# Redesigning a minibinder against chloramphenicol acetyltransferase

The target is chloramphenicol acetyltransferase.

Target sequence: MNERLFMQELKSLGEGAIIYPMAKIIKPEVIEIGPYCKIDDFTFIYGGNGIRIGRYVHIASFVSIIGGGVLEVGDYTAIAAGARLITGTDTYKGGARMSAALPLEQRSVQLMRIIIGKDAFIGTSAVVHPGITIGEGAIIGSCSLVLKDCEPWTIYAGVPCKPIGKRPKVNRSDI

Starting binder: MELRAEVQLSDGTWREARLAAEEFDDYLILSIRFKAKGRNFIVVALLPKSKVGKVVEIETRSERLRKIAKAVRVSE

A model of the two together, with the target as the first chain:
Amino acid sequence: MNERLFMQELKSLGEGAIIYPMAKIIKPEVIEIGPYCKIDDFTFIYGGNGIRIGRYVHIASFVSIIGGGVLEVGDYTAIAAGARLITGTDTYKGGARMSAALPLEQRSVQLMRIIIGKDAFIGTSAVVHPGITIGEGAIIGSCSLVLKDCEPWTIYAGVPCKPIGKRPKVNRSDI
Amino acid sequence: MELRAEVQLSDGTWREARLAAEEFDDYLILSIRFKAKGRNFIVVALLPKSKVGKVVEIETRSERLRKIAKAVRVSE
């Protein structure tokens, strides 16, 4: 493979942040990425109504951020490979159809917000629904479905996920 | 390897850019940040180490972005 270089315009981009060239970012001008973040190849990130990512955040390969709503991710958080963060969705409200291939008058779309606190961990292939807050330090186990807010420093797993334990607080200095 | 980056703007002038880099085998994974017209831009790159020191053209998806910058140069 020869070199691959393309330019994107971001709302803001922190020092030391690395975006791998095969990451796919749509509407990047509403996305803020803090210092020292790492966004891996084969991610799909739709800016929607705004994305703010703190410092030292890792977004691993095949993560998708979709739905068109708002996302906030706190410092030091890792979003593991294949996780799905869904900030908005088609709904059946009012008898609406749900295919995005339809004209808007056939659809009922709900745009919401996901907030992920600092030092959180979203496990491989976990799915986070629109409107969810994941507390500081929370851990979401692999393949888990998050339908309700998650408490800080608490480990969740399952479909739908439930608390299965506590996590010790971080004991490393901020950087 | 200590590296620096420059971006060639569409008017042909070169300016220094901020660089984040990782080495990967015979390649470099680069994120080259610069500001133009008060706006924030990044050039993401997978660059063979053999291209260090050489002018490399930026792929662009839109005419608007083509009016911002056209090439980069990464050097030791």

All structures and binding effects here are computed rather than measured, and may be mistaken.

## Design 1

Ile42Lys with Glu59Arg lowers computed binding. In the starting binder, Ile42 pairs its backbone with target Gln8 and rests against Leu10, Leu13 and Ile19, while loop residue Glu59 lies along target Leu5 and Phe6. The variant has no reliable pose, but a charged lysine probably suits that greasy patch poorly. The starting binder remains the current lead.

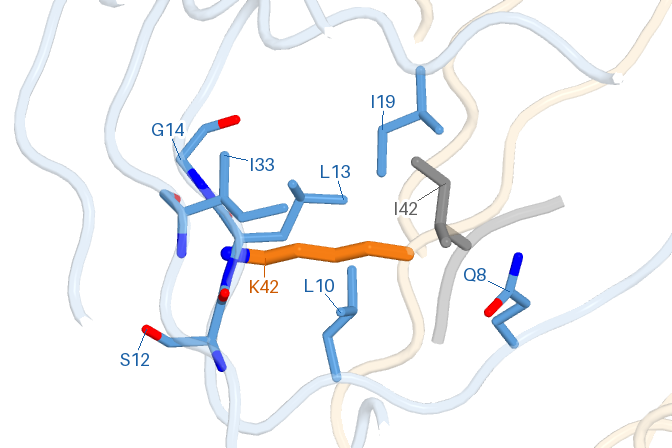
Ile42Lys, overlaid on the earlier pose near target Gln8, Leu10, Leu13 and Ile19, with the old side chain gray, the new one orange and target residues blue. Throughout, dashed lines are the polar contacts of just the one model drawn; a bond that most other predictions lack is treated as absent in the text.

## Design 2

With Asn40Pro and Leu65Phe, computed binding goes down. Binder Asn40 hydrogen-bonds to the backbone of target Leu10 and Lys11, and helical Leu65 touches target Met7. Proline lacks a backbone NH and could disturb the strand pairing, though the new pose is too uncertain to tell.

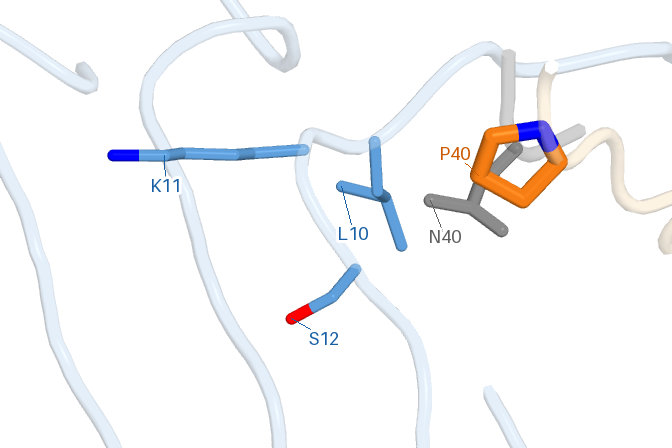
Asn40Pro beside target Leu10, Lys11 and Ser12.

## Design 3

Glu22Phe, Leu47Lys, Ile58Leu and Arg61Trp together cut computed binding sharply. Phenylalanine cannot make Glu22's hydrogen bond to target Tyr20. Binder Ile58 lies against target Phe6 and Met7, while the other two positions contribute little contact. Without a dependable pose, the cause stays open.

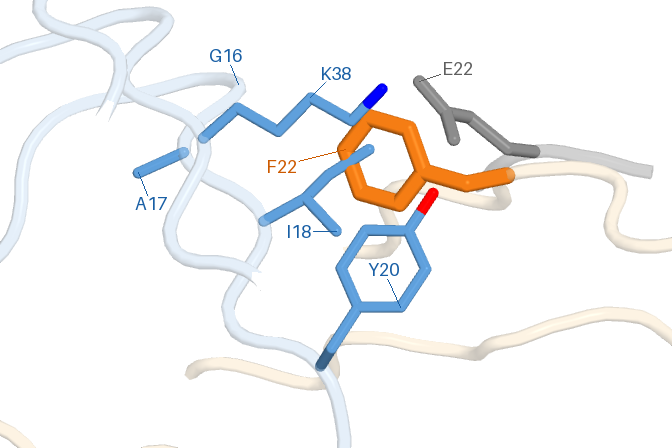
Glu22Phe, overlaid on the earlier pose near target Ile18 and Tyr20.

## Design 4

Arg33Leu and Ile58Leu leave computed binding about level. Binder Arg33 reaches along target Leu13, Gly14 and Glu15, whereas leucine keeps only Leu13. Binder Leu58 trades target Phe6 for Leu5 and retains Met7. Arginine seems dispensable at 33, but neither edit is kept.

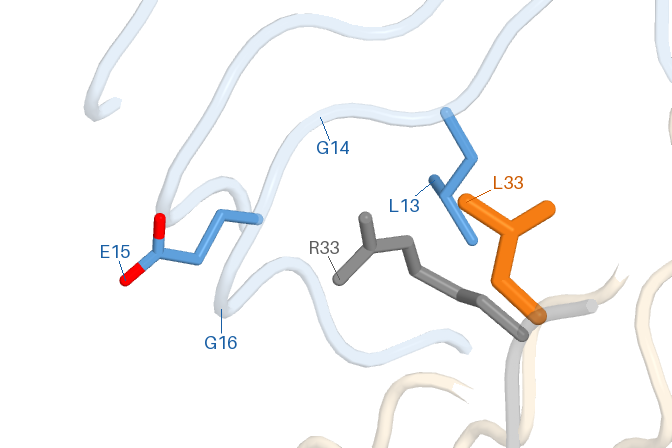
Arg33Leu beside target Leu13, Gly14 and Glu15.

## Design 5

Computed binding falls with Pro48Arg and Ala69Ile. Binder Pro48 rests on target Glu3, and Ala69 on target Met7. Arginine might complement the glutamate, but losing proline's rigidity or crowding Met7 could outweigh that. No trustworthy pose emerges to check either idea.

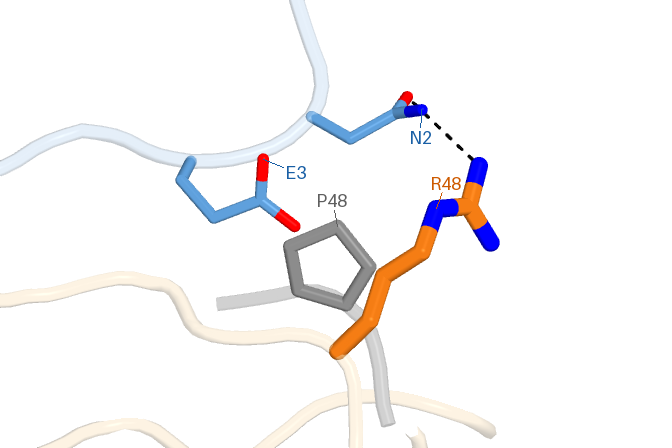
Pro48Arg near target Asn2 and Glu3.

## Design 6

Val44Ile and Leu46Ile raise computed binding substantially. Both sit on the binder's pairing strand and keep their backbone bonds, to target Phe6 and Arg4 respectively. Ile44 still touches target Ile19 and Pro21, though it no longer packs against Phe6, and Ile46 adds Met1 to its Pro21 contact. Binder Tyr27 also gains target Met1, and Ile29 gains Pro21.

Isoleucine favors strands and may fill this nonpolar surface more snugly, although the two edits cannot be separated. This becomes the current lead.

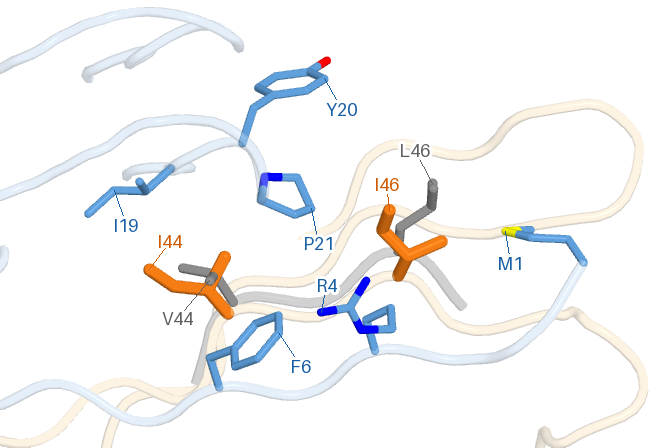
Val44Ile and Leu46Ile among target Met1, Arg4, Phe6, Ile19 and Pro21.

## Design 7

Ile29Val plus Phe34His sends computed binding far down. In the current lead, Ile29 covers target Tyr20 and Pro21, and Phe34 meets target Met7. One replacement is shorter and the other more polar, so both may weaken hydrophobic packing, but the variant cannot be placed reliably.

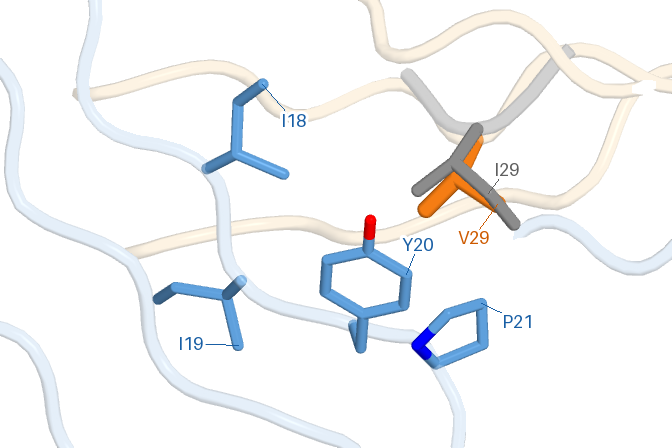
Ile29Val, overlaid on the earlier pose near target Tyr20 and Pro21.

## Design 8

With Arg33Phe and Glu57Tyr, computed binding goes up. Binder position 33 gives up its salt bridge to target Glu15 but keeps Leu13, a natural partner for a nonpolar ring. Binder Arg18 now lies against Glu15 and hydrogen-bonds to the Leu13 backbone, perhaps compensating. Binder loop position 57 only grazes target Leu5 before and after, so contacts reveal no role for it. Both edits enter the current lead.

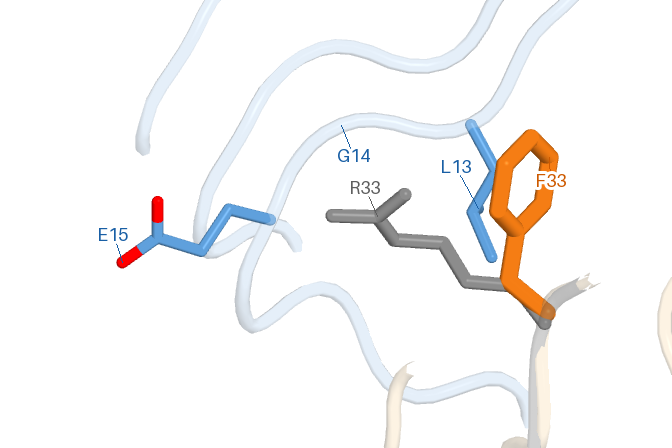
Arg33Phe beside target Leu13, Gly14 and Glu15.

## Design 9

A large drop in computed binding follows Ala21Val and Val72Phe. Binder Ala21 hardly reaches target Ile18, while Val72 sits against target Leu5. The larger side chains may crowd the interface or the binder's own core; the pose is too doubtful to say.

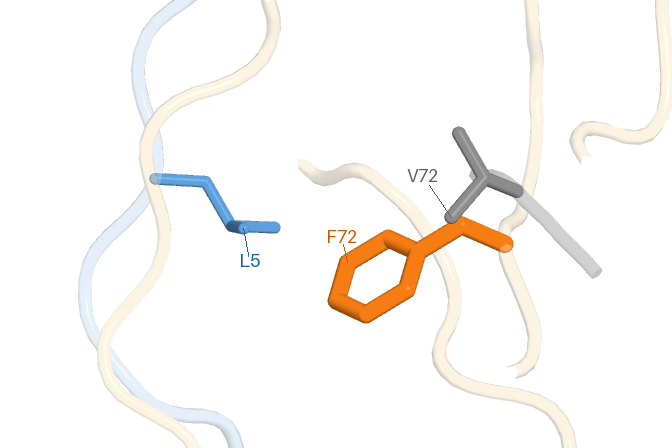
Val72Phe next to target Leu5.

## Design 10

Glu22Tyr and Val43Ile bring computed binding down. Binder Glu22 hydrogen-bonds to target Tyr20 and forms a salt bridge with Lys38. Tyrosine instead packs against target Tyr20, Pro21 and Asp41, hydrogen-bonding to the last. Binder position 43 keeps target Leu5 and Met7. Losing the charge pair may cost more than the new packing returns.

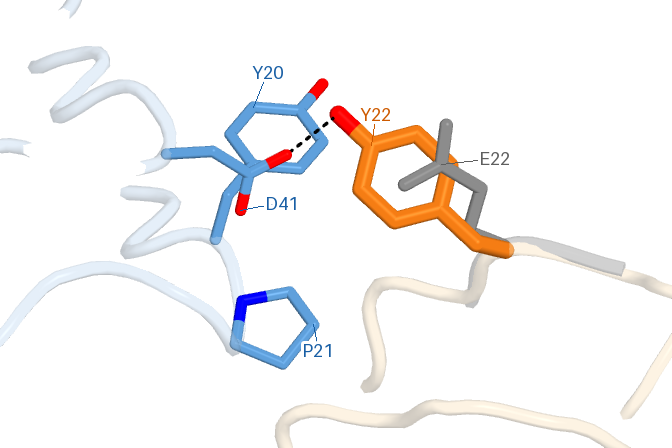
Glu22Tyr with target Tyr20, Pro21 and Asp41, the old binder overlaid on the new pose.

## Design 11

Thr13Arg, Asn40Phe, Val43Ile and Ile44Trp move computed binding up. Binder Trp44 keeps the backbone bond and packing with target Phe6 and the contact with Pro21. It leaves Ile19 but extends to Gln8, Ala23 and Ile25, and hydrogen-bonds to Gln8. An indole suits such a site, offering a broad nonpolar face and a donor NH.

Binder Phe40 loses the hydrogen bond to target Lys11, stays paired with Leu10 and adds packing on Ser12 and Leu13. Position 43 keeps its partners, and binder position 13 has no stable target contact either way. The two aromatics are the likeliest contributors, though neither is tested alone. All four edits join the current lead.

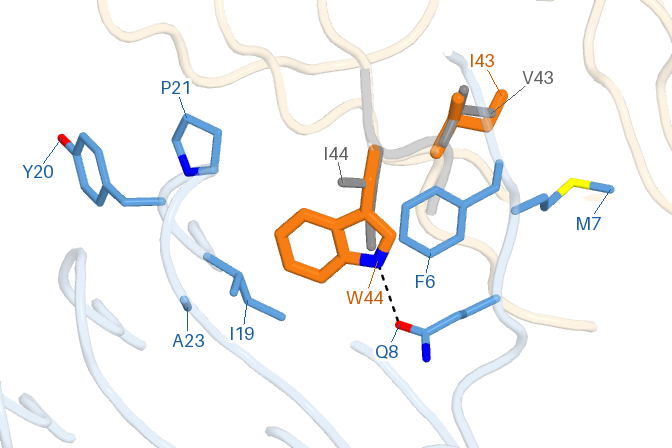
Ile44Trp and Val43Ile near target Phe6, Met7, Gln8, Pro21 and Ala23, the old binder overlaid on the new pose.

## Design 12

Computed binding declines with Phe24Tyr, Leu30Met, Ser31Arg and Phe41Met. Binder Arg31 swaps serine's hydrogen bond to the target Ile19 backbone for bonds to the Tyr20 and Ala23 backbones. Meanwhile binder Trp44 exchanges its bond to target Gln8 for one to Pro21, suggesting that the long arginine disturbs it. Binder Tyr24 largely loses target Met22, and the two methionines change no partners.

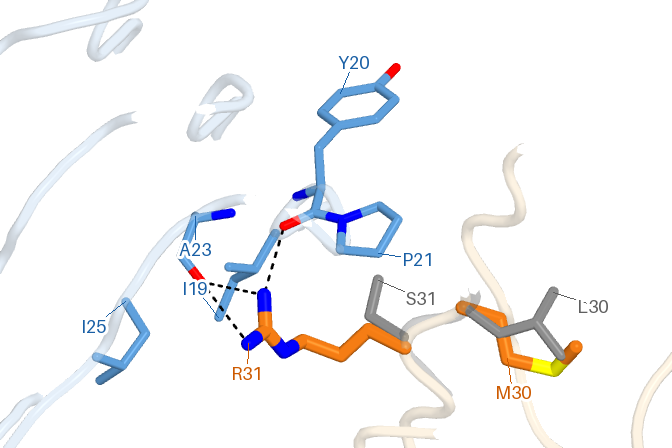
Ser31Arg and Leu30Met near target Ile19, Tyr20, Pro21 and Ala23.

## Design 13

Ala20Gly and Leu30Gly reduce computed binding steeply. Binder position 20 loses its packing on target Tyr20, while position 30 only brushes target Pro21 in either form. So little direct contact changes that the cost may lie in the binder's sheet, which glycines tend to destabilize.

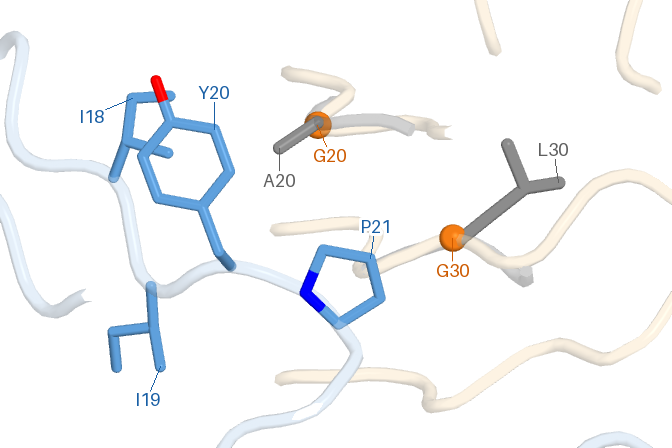
Ala20Gly and Leu30Gly opposite target Ile18, Ile19, Tyr20 and Pro21.

## Design 14

With Trp44Phe and Glu59Val, computed binding goes down heavily. Binder Phe44 keeps the backbone pairing and touches target Gln8, Ile19 and Pro21, but loses packing on Phe6, Ala23 and Ile25 and the extra hydrogen bond to Gln8. Binder position 59 remains marginal to target Leu5. This points to tryptophan's reach and NH, without excluding an effect of the valine.

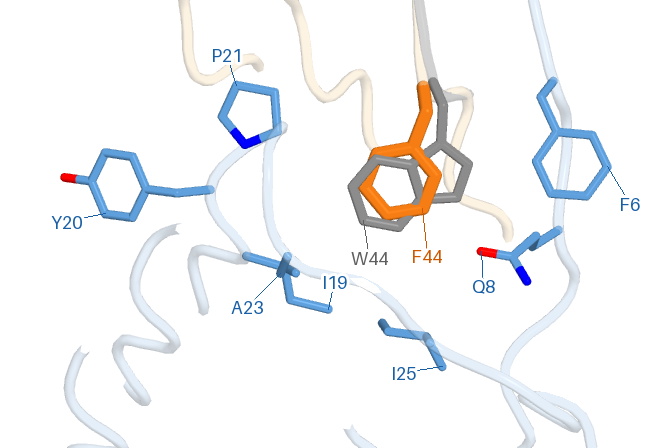
Trp44Phe among target Phe6, Gln8, Ile19, Pro21, Ala23 and Ile25.

## Design 15

Arg18Leu, Ala20Leu, Phe40Trp and Leu47Tyr take computed binding far lower. Binder Leu18 loses arginine's contact with target Gly16 and hydrogen bond to the Ala17 backbone. Binder Leu20 shifts from target Tyr20 to Ile18, Ile19 and Pro21, while Phe33 loses Ile18. Binder Trp40 gains a bond to the target Leu13 backbone but drops Ser12, and Tyr47 makes no lasting contact. The lost arginine is one plausible cause among several.

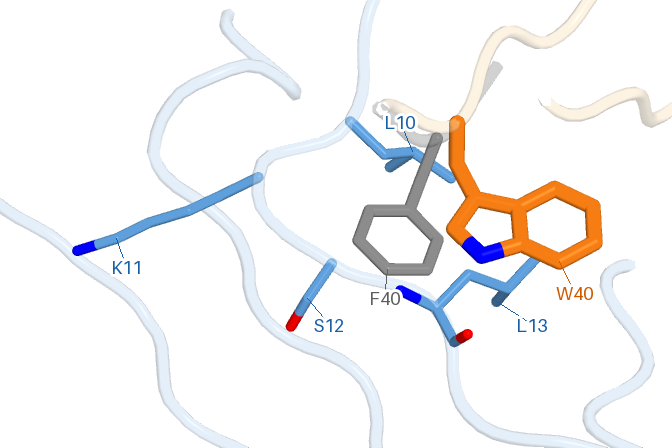
Phe40Trp beside target Leu10, Lys11, Ser12 and Leu13.

## Design 16

Ala20Pro, Ala45Phe, Tyr57Asp and Arg64Lys produce a steep fall in computed binding. In the current lead, Ala20 touches target Tyr20, Ala45 touches Leu5, Tyr57 skims Leu5, and Arg64 forms a salt bridge with Glu9. Proline within a strand, or a bulky ring replacing alanine, could be disruptive, but no credible pose is available.

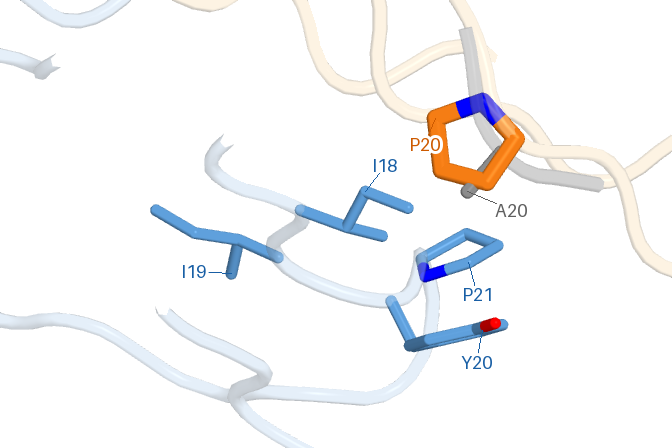
Ala20Pro opposite target Ile18, Ile19, Tyr20 and Pro21.

## Design 17

Under Arg18Lys and Glu59Tyr, computed binding drops a long way. Binder Lys18 keeps the charge, yet scarcely reaches target Gly16 and loses the Ala17 hydrogen bond. Binder Tyr59 remains peripheral, though Ile58 loses target Leu5 and Ala69 loses Met7. As with Leu18, the missing guanidinium may matter, but the loop edit could share responsibility.

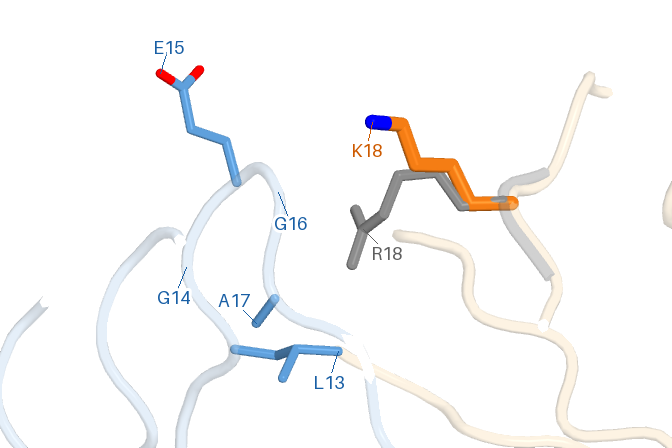
Arg18Lys beside target Glu15, Gly16 and Ala17.

## What this target wants

The best overall is design 11, with a confidently predicted interface and computed binding far above the start. It carries Thr13Arg, Arg33Phe, Asn40Phe, Val43Ile, Val44Trp, Leu46Ile and Glu57Tyr.

Final binder: MELRAEVQLSDGRWREARLAAEEFDDYLILSIFFKAKGRFFIIWAILPKSKVGKVVYIETRSERLRKIAKAVRVSE

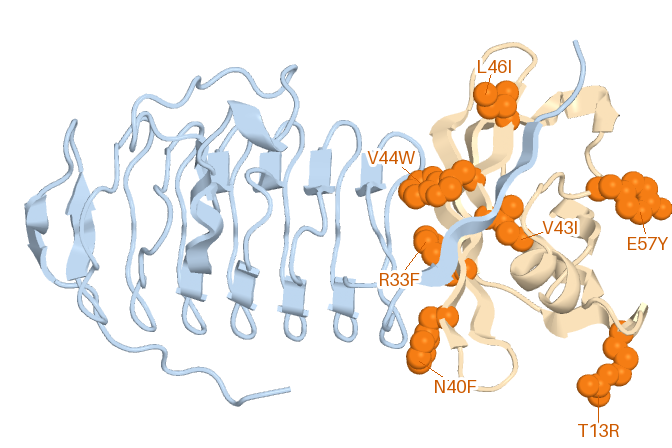
The final complex, with the target pale blue, the binder pale orange and side chains changed from the start as orange spheres.

The predictions favor a strand that pairs binder positions 40, 42, 44 and 46 with target Leu10, Gln8, Phe6 and Arg4. Its side chains are best hydrophobic: phenylalanine at 40, isoleucine at 42 and 46, and tryptophan at 44, spanning target Phe6 to Ile25.

Around that strand, they favor binder Phe33 against target Leu13, Ile18 and Ile19, Ile29 against Pro21, and nonpolar residues at 34, 41, 43, 45, 58, 65, 69 and 72 around target Leu5 and Met7. Polar contacts complete the interface: binder Arg18 and Ser31 bond to the target backbone, Arg39 and Arg64 pair with target Glu9, and Lys51 with Glu3.

They disfavor proline or glycine in the contacting strands, charge at 42, replacing Arg18 or Trp44, and enlarging binder residues 20, 31, 45, 69 or 72. Because edits always come in groups, each of these preferences remains an inference.